The starting design was a 63-residue minibinder with two helices, directed against a bis(5'-adenosyl)-triphosphatase from core chlorophytes.

Target sequence: MIRTSAHPCTFNVASQDRSFGPWTVHGSEVFCESDLSYAFVNLKPVVPGHVLVSSKRVVPRFLDLSDEESTDLWRLAKRVAGVMEQHCGVSALTLVIQDGADAGQTVPHVHVHVLPRRKGDFEENDQVYDAIDAASQDQAAALRSHAEHHDKDVHVDAKTSEERVPRSAEDMAAEARKLRPLFG

Starting design: MKPNYKESELTPEQLKEFDKEVYEIWYNFLKEVQNFSPEETKKKRMREAFQEVEEAFERIKNK

Predicted structure:
Amino acid sequence: MIRTSAHPCTFNVASQDRSFGPWTVHGSEVFCESDLSYAFVNLKPVVPGHVLVSSKRVVPRFLDLSDEESTDLWRLAKRVAGVMEQHCGVSALTLVIQDGADAGQTVPHVHVHVLPRRKGDFEENDQVYDAIDAASQDQAAALRSHAEHHDKDVHVDAKTSEERVPRSAEDMAAEARKLRPLFG
Amino acid sequence: MKPNYKESELTPEQLKEFDKEVYEIWYNFLKEVQNFSPEETKKKRMREAFQEVEEAFERIKNK
């Protein structure tokens, strides 16, 4: 069997952490990669199957990607979107880049939102963009908070764990484990 | 002692201003810190960026 650049071994995908802006995405959250991009599960999905595809190089703006990087990014995003459409049993997708703070980018690192869409998932279709904005703010806050509290060795109450930090890394790792074989 | 701040102390309008300043702080961090930068330099800049976040929080809260 011949593996392509957009079809990595799932065993290797989880073994390495990736950069996401100034933060680290744990390898257990990554489910697919290409030569220049990687795909990972979302801390705060707005719909079931809402995943992210990011460039491997930490580049804040889409316009600063090379032609090779932007091509690779969208090739992986398209592949991921096709798998997620079938996995989630939907027939529609929203794919969006928020490029820059005024567009709602909260982590300064190019990434594509991939959302499986279902009839009635939002009362008004445009509400999906408000949901993405809110989820992006929550993700950025969670990543920042996690980094600031990393070296604390204190049992925080369950309320702090749930309200200030998204649900467990275990839940995200479980989702990534389910997705990885789909790209095999 | 780590500086301690709570985003819940901000009004929704203050939080929007804070989030935008935080974005700019990390954007500038990434422009200043290159992949080839020494790890000690990256760590120092990271600490300085967190301090800037705390200072932005205090300034916005006290408006």
């Amino acid at each position: 069997m011949i593996r392509t650049s957009a079809h990595p071994c799932t065993f290797n995908v989880a073994s390495q952490d990736r950069s996401f802006g100034p933060w680290t995405v744990h390898g257990s959250e990554v489910f697919c990669e290409s030569d220049l991009s990687y795909a990972f599960v979302n801390l705060k999905p707005v719909v079931p199957g809402h995943v992210l595809v990011s460039s491997k190089r930490v580049v804040p703006r889409f316009l600063d990607l090379s032609d090779e990087e932007s091509t690779d990014l969208w090739r992986l995003a398209k592949r991921v979107a096709g798998v997620m459409e079938q996995h989630c049993g939907v027939s529609a997708l929203t794919l969006v880049i928020q490029d820059g703070a005024d567009a709602g980018q909260t982590v300064p690192h190019v990434h594509v939102h991939v959302l499986p869409r279902r009839k009635g998932d939002f009362e008004e279709n445009d509400q999906v963009y408000d949901a993405i904005d809110a989820a992006s703010q929550d993700q950025a806050a969670a990543l920042r908070s996690h980094a600031e509290h990393h070296d604390k060795d204190v049992h925080v109450d369950a309320k702090t764990s749930e309200e200030r930090v998204p649900r467990s890394a275990e839940d995200m790792a479980a989702e990534a484990r389910k997705l990885r074989p789909l790209f095999g | 002692m780590k500086p301690n701040y709570k985003e819940s102390e901000l009004t929704p309008e203050q939080l929007k201003e804070f989030d935008k300043e935080v974005y700019e702080i990390w954007y500038n961090f990434l422009k200043e810190v290159q992949n080839f930068s020494p790890e000690e330099t990256k760590k120092k800049r990271m600490r300085e960026a967190f301090q800037e976040v705390e200072e932005a929080f205090e300034r916005i809260k006290n408006k």

The first helix supplied most of the interface. Its Y23 lay against target A101, Q105, T106 and P108 and hydrogen-bonded to Q105, while W26, Y27, F29 and L30 covered a largely nonpolar patch formed by target G21, P22, W23, V58, P60 and P108. Binder D19 and V22 touched target Q137 and R144, respectively, and binder E7 and K20 formed salt bridges with target R144 and D102. From the second helix, F50 reached target W23, A147 and E148.

All structures and binding effects described here came from calculation rather than experiment. Each candidate was made from, and compared with, the best design up to that point, called the working design.

The first candidate combined F18L, at a position without lasting target contact, with Y23Q, which replaced the ring lying against target Q105 and its neighbours. Predicted binding was sharply reduced. The binder could not be placed reliably, probably because glutamine lacks tyrosine's broad flat surface, although F18L may have contributed.

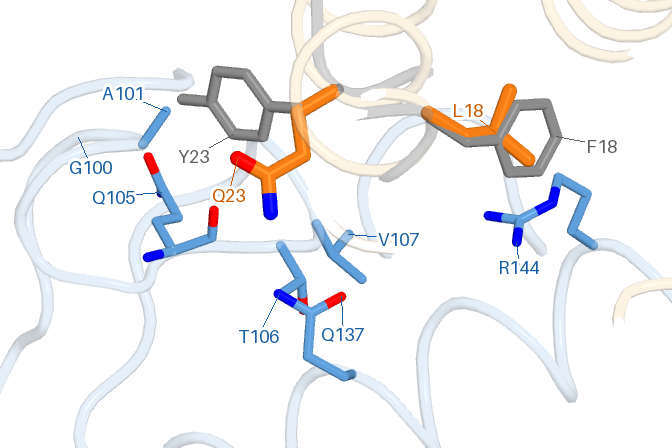
Y23Q and F18L overlaid on the earlier pose near target A101, Q105, T106 and R144, with old side chains gray, new ones orange and target residues blue. Throughout, dashed lines are the polar contacts of just the one model drawn; the text goes by what most predictions agree on, which may be fewer bonds.

Y23H was paired with W26I, which replaced the tryptophan spanning target P22, W23 and P108. The pair was expected to reduce affinity greatly, and no dependable binding mode emerged. Large aromatic rings stack well against proline, and the smaller replacements probably covered too little surface, though their separate effects were unresolved.

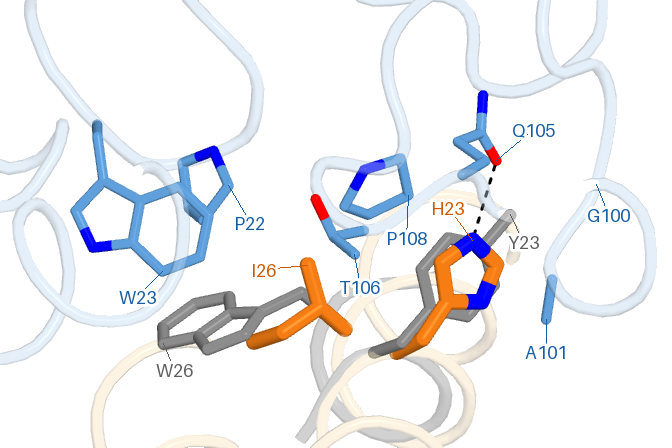
Y23H and W26I with target P22, W23, Q105 and P108.

M1G and N35D altered two loop residues, neither in regular contact with the target. Predicted binding improved, and both were carried forward. The new residues also stayed clear of the target, so contacts did not explain the gain.

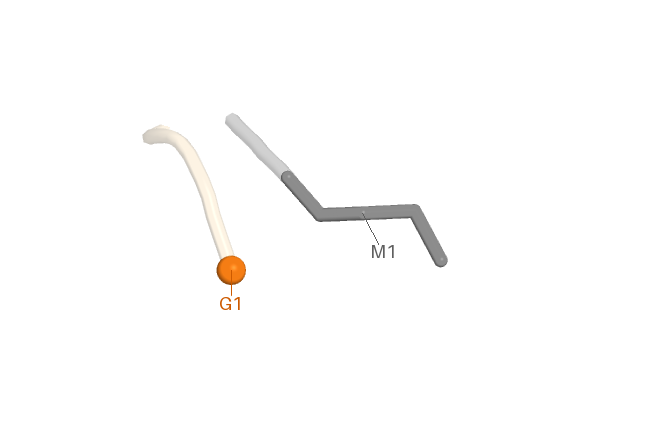
M1G, with the old binder overlaid on the new pose and no target residue close enough to show.

Y27L replaced a ring resting on target P60 and P108, while L30V shortened a side chain touching target G21, P22, V58 and P108. Together they were expected to enhance affinity, and both entered the working design. Each smaller residue kept its predecessor's partners, suggesting that compact aliphatic groups fitted this proline-rich surface more closely.

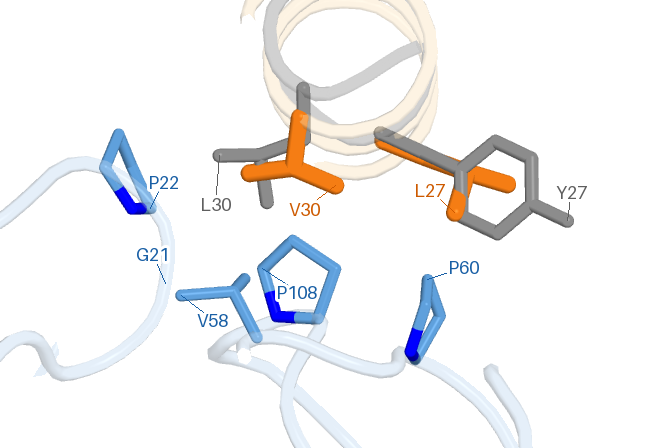
L30V and Y27L against target G21, P22, V58, P60 and P108.

E7L removed the charge paired with target R144, and V30L restored leucine beside target P22 and V58. Predicted binding was reduced. L7 only grazed R144, and although L30 kept the valine's partners, binder L27 lost target P108 while binder K20 regained a salt bridge to target D102. Either the lost charge pair or crowding by the longer leucine could have been responsible.

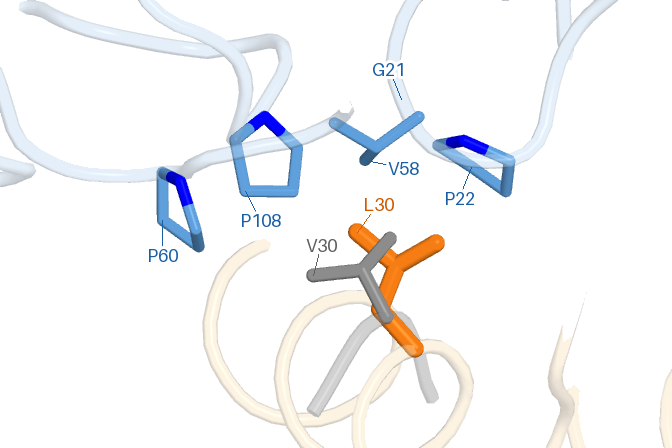
V30L among target G21, P22, V58, P60 and P108.

The next candidate carried L27H, at the contact with target P60 and P108, and F29L, at the contact with target P22. These mutations were expected to reduce affinity. H27 still reached both prolines but was more polar, and L29 scarcely met P22, so either could have weakened the nonpolar packing.

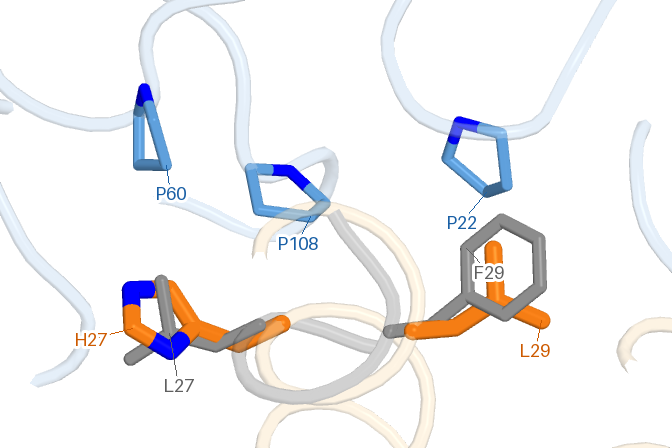
L27H and F29L beside target P22, P60 and P108.

S8M changed a loop residue away from the interface, and V22L enlarged the side chain against target R144. Predicted binding was essentially unchanged, and the working design stood. L22 still met R144 as the binder repositioned, suggesting that extra bulk was tolerated without benefit.

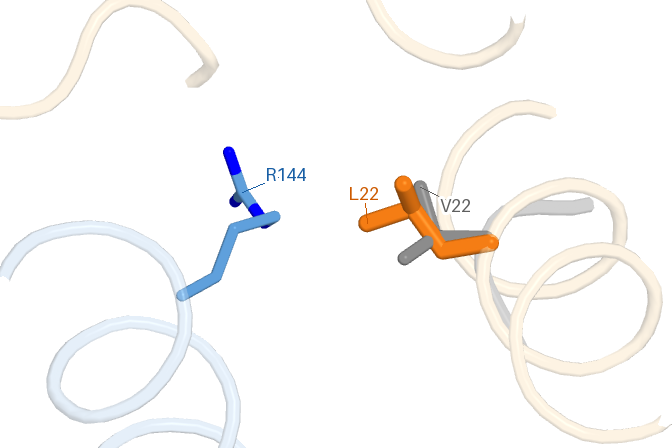
V22L next to target R144.

G1M, at the free amino terminus, was combined with V30L, again at the contact with target G21, P22, V58 and P108. Predicted binding was reduced. M1 stayed off the target and L30 kept its partners, but the binder moved, L27 again lost target P108, and the salt bridge from K20 to target D102 returned. This recurrence suggested that leucine at position 30 displaced its neighbour, although V30L was never tested alone.

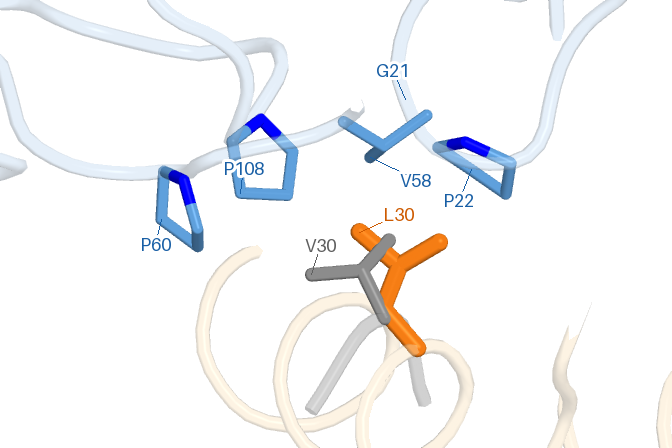
V30L with target G21, P22, V58, P60 and P108.

D19E lengthened the acid touching target Q137, and L27I moved the branch point of the side chain on target P60 and P108. Lower affinity was expected for this pair. Both residues retained their partners, leaving the loss without an evident cause in the contacts.

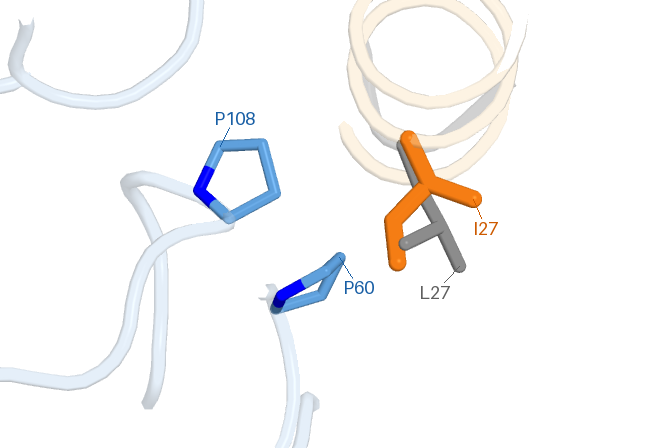
L27I against target P60 and P108.

K2M altered a residue with no persistent target partner, while F29G removed the ring lying on target P22. Predicted binding was greatly reduced, and the binder's placement became uncertain. Glycine offers no side chain to cover the proline and tends to destabilize helices, making F29G the likelier cause.

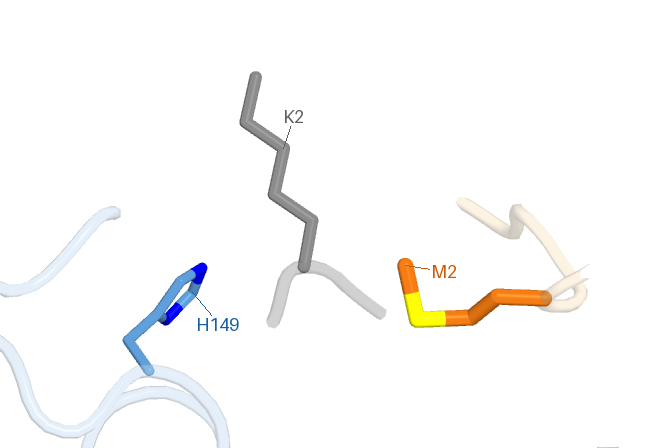
K2M overlaid on the earlier pose near target H149.

F29I changed the same contact with target P22, and F50N replaced the ring then lying among target W23, R144, A147 and E148. A large reduction in affinity was expected. I29 hardly reached P22, N50 made only a hydrogen bond to E148, and the binder moved, bringing V30 onto target P60. These new contacts apparently could not replace the surface buried by two phenylalanines.

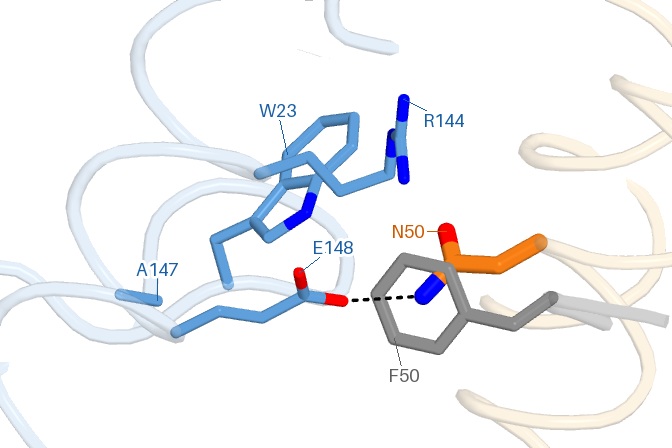
F50N with target W23, R144, A147 and E148.

E7M removed the salt bridge to target R144, and F29K put a charge in place of the ring on target P22. Predicted binding was strongly reduced. No reliable complex was obtained, plausibly because lysine suited the nonpolar patch poorly, with the lost charge pair perhaps adding to the cost.

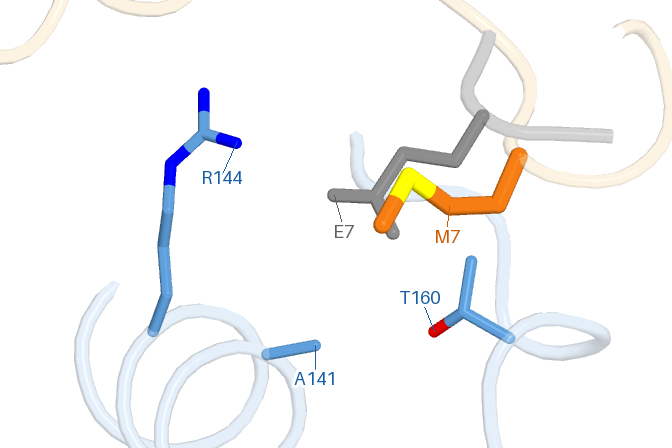
E7M near target A141, R144 and T160.

L15K in the first helix and Q34P in the following loop changed residues that did not consistently touch the target. Predicted binding improved, and both were retained. Neither gained a contact. Lysine may have suited an exposed position, or proline may have stiffened the loop, but these explanations remained conjectural.

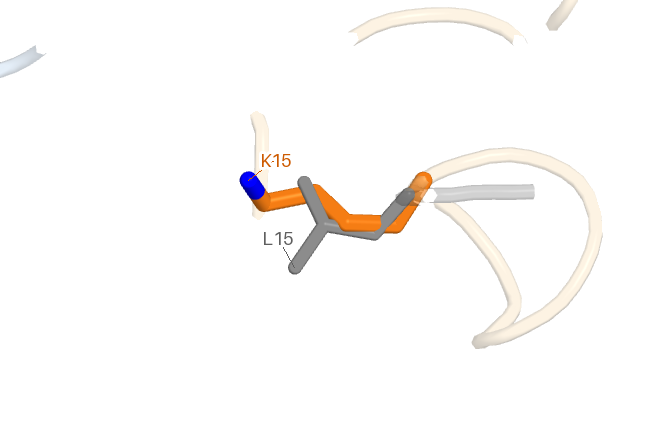
L15K, with no target residue near enough to show.

V22A trimmed the contact with target R144, and M46W enlarged a second-helix residue that by then lay on target P22 and W23. Expected affinity was about the same, so neither was kept. A22 still touched R144, while W46 added target A147, H150 and a hydrogen bond to the P22 backbone. As the binder moved, however, F50 lost target W23 and R144, and D19 exchanged target Q137 for a salt bridge with R144, which the like-charged binder K15 also approached. Gains and losses apparently cancelled.

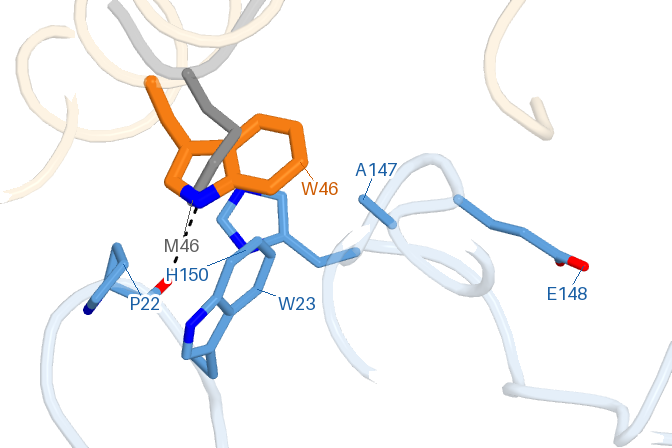
M46W with target P22, W23, A147, E148 and H150.

E7L, removing the acid paired with target R144, was next combined with V30R at the site bounded by target G21, P22, V58 and P108. The candidate was expected to reduce affinity severely and had no well-defined pose. Since E7L had been less damaging alongside V30L, the long, charged arginine was probably the main difficulty.

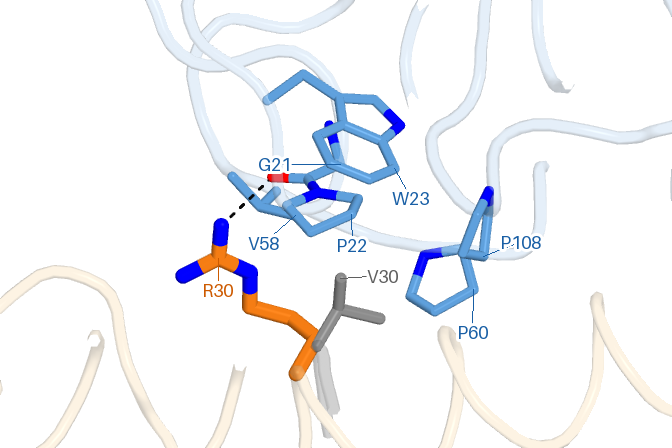
V30R among target G21, P22, W23, V58, P60 and P108.

V22A, beside target R144, was paired with V33T at a loop position off the interface. Predicted binding remained much the same, and neither was adopted. T33 found no partner and A22 kept R144. Binder D19 again paired with that arginine and binder K15 lay near it, an attraction and a repulsion that may have offset each other.

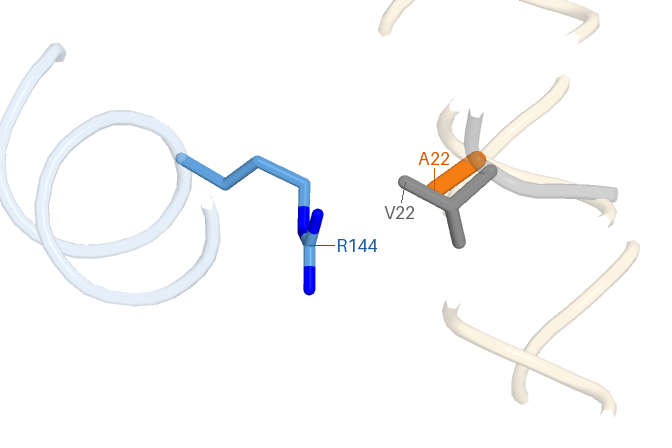
V22A beside target R144.

Another candidate joined V22A, at the same R144 contact, to E24L, at a helical position without a target partner. Predicted binding was again effectively unchanged, leaving the working design in place. The binder moved, but L24 made no lasting contact, A22 still met target R144, and binder D19 and K15 behaved as before. Position 22 thus appeared indifferent to modest changes in size.

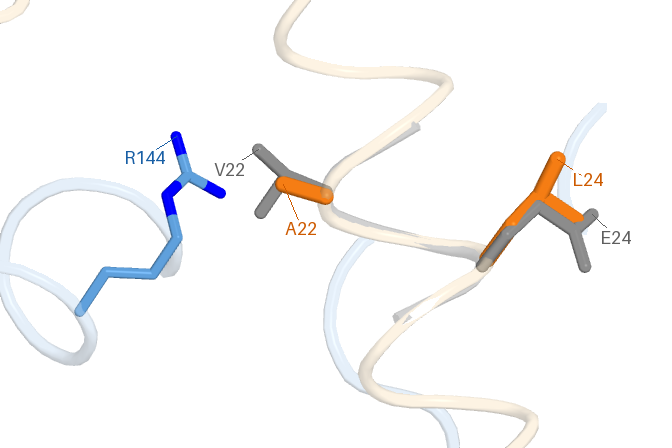
V22A and E24L, shown with target R144.

D35N neutralized a residue that had by then come to hydrogen-bond with target S19 and touch V58, while F50K replaced the ring on target W23, R144, A147 and E148. Predicted binding was reduced. N35 only brushed target S19, K56 and V58, and K50 left the interface, so either mutation could have contributed. Binder D19 and K15 approached target R144 here too, showing that this arrangement did not require V22A.

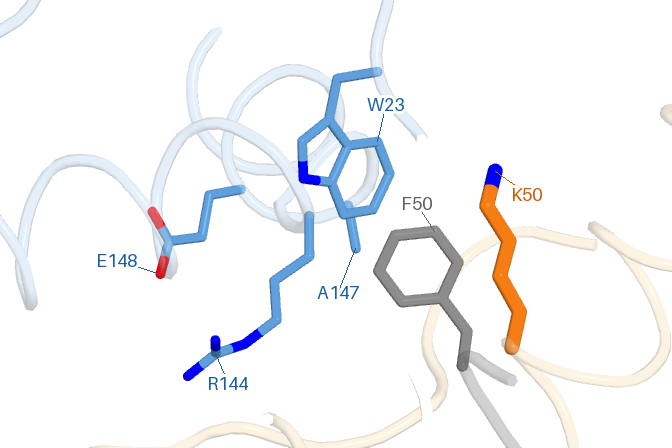
F50K with target W23, R144, A147 and E148.

The best design overall therefore carried M1G, L15K, Y27L, L30V, Q34P and N35D. Its predicted binding was greatly improved over the start, and its interface was modelled with confidence.

Final design: GKPNYKESELTPEQKKEFDKEVYEIWLNFVKEVPDFSPEETKKKRMREAFQEVEEAFERIKNK

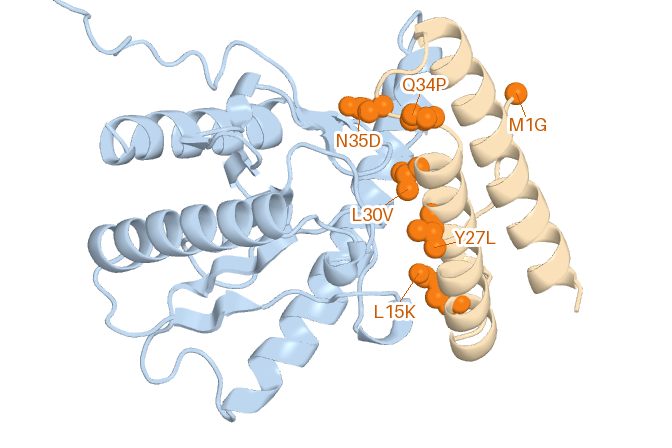
The final complex, with the target pale blue, the binder pale orange and side chains that differ from the start as orange spheres.

Because mutations came in pairs, preferences at single positions remained inferences. The predictions favored a nonpolar binding face built on aromatic residues: binder Y23 against target Q105 and P108, W26 across target P22, W23 and P108, F29 on target P22, and F50 against target W23, R144, A147 and E148. Beside these they favored compact aliphatic groups, with leucine at binder position 27 on target P60 and P108 and valine at position 30 between target P22, V58 and P108. At the rim, the preferred design kept acids at position 7, facing target R144, and position 35, facing target S19. Position 22 accepted alanine, valine or leucine, and position 46 methionine or tryptophan, while K15 and P34 were favored as a pair without touching the target. The changes to avoid, according to the predictions, were replacing those four aromatic residues with smaller or charged ones, putting histidine or isoleucine at position 27, adding bulk or charge at position 30, and neutralizing either rim acid.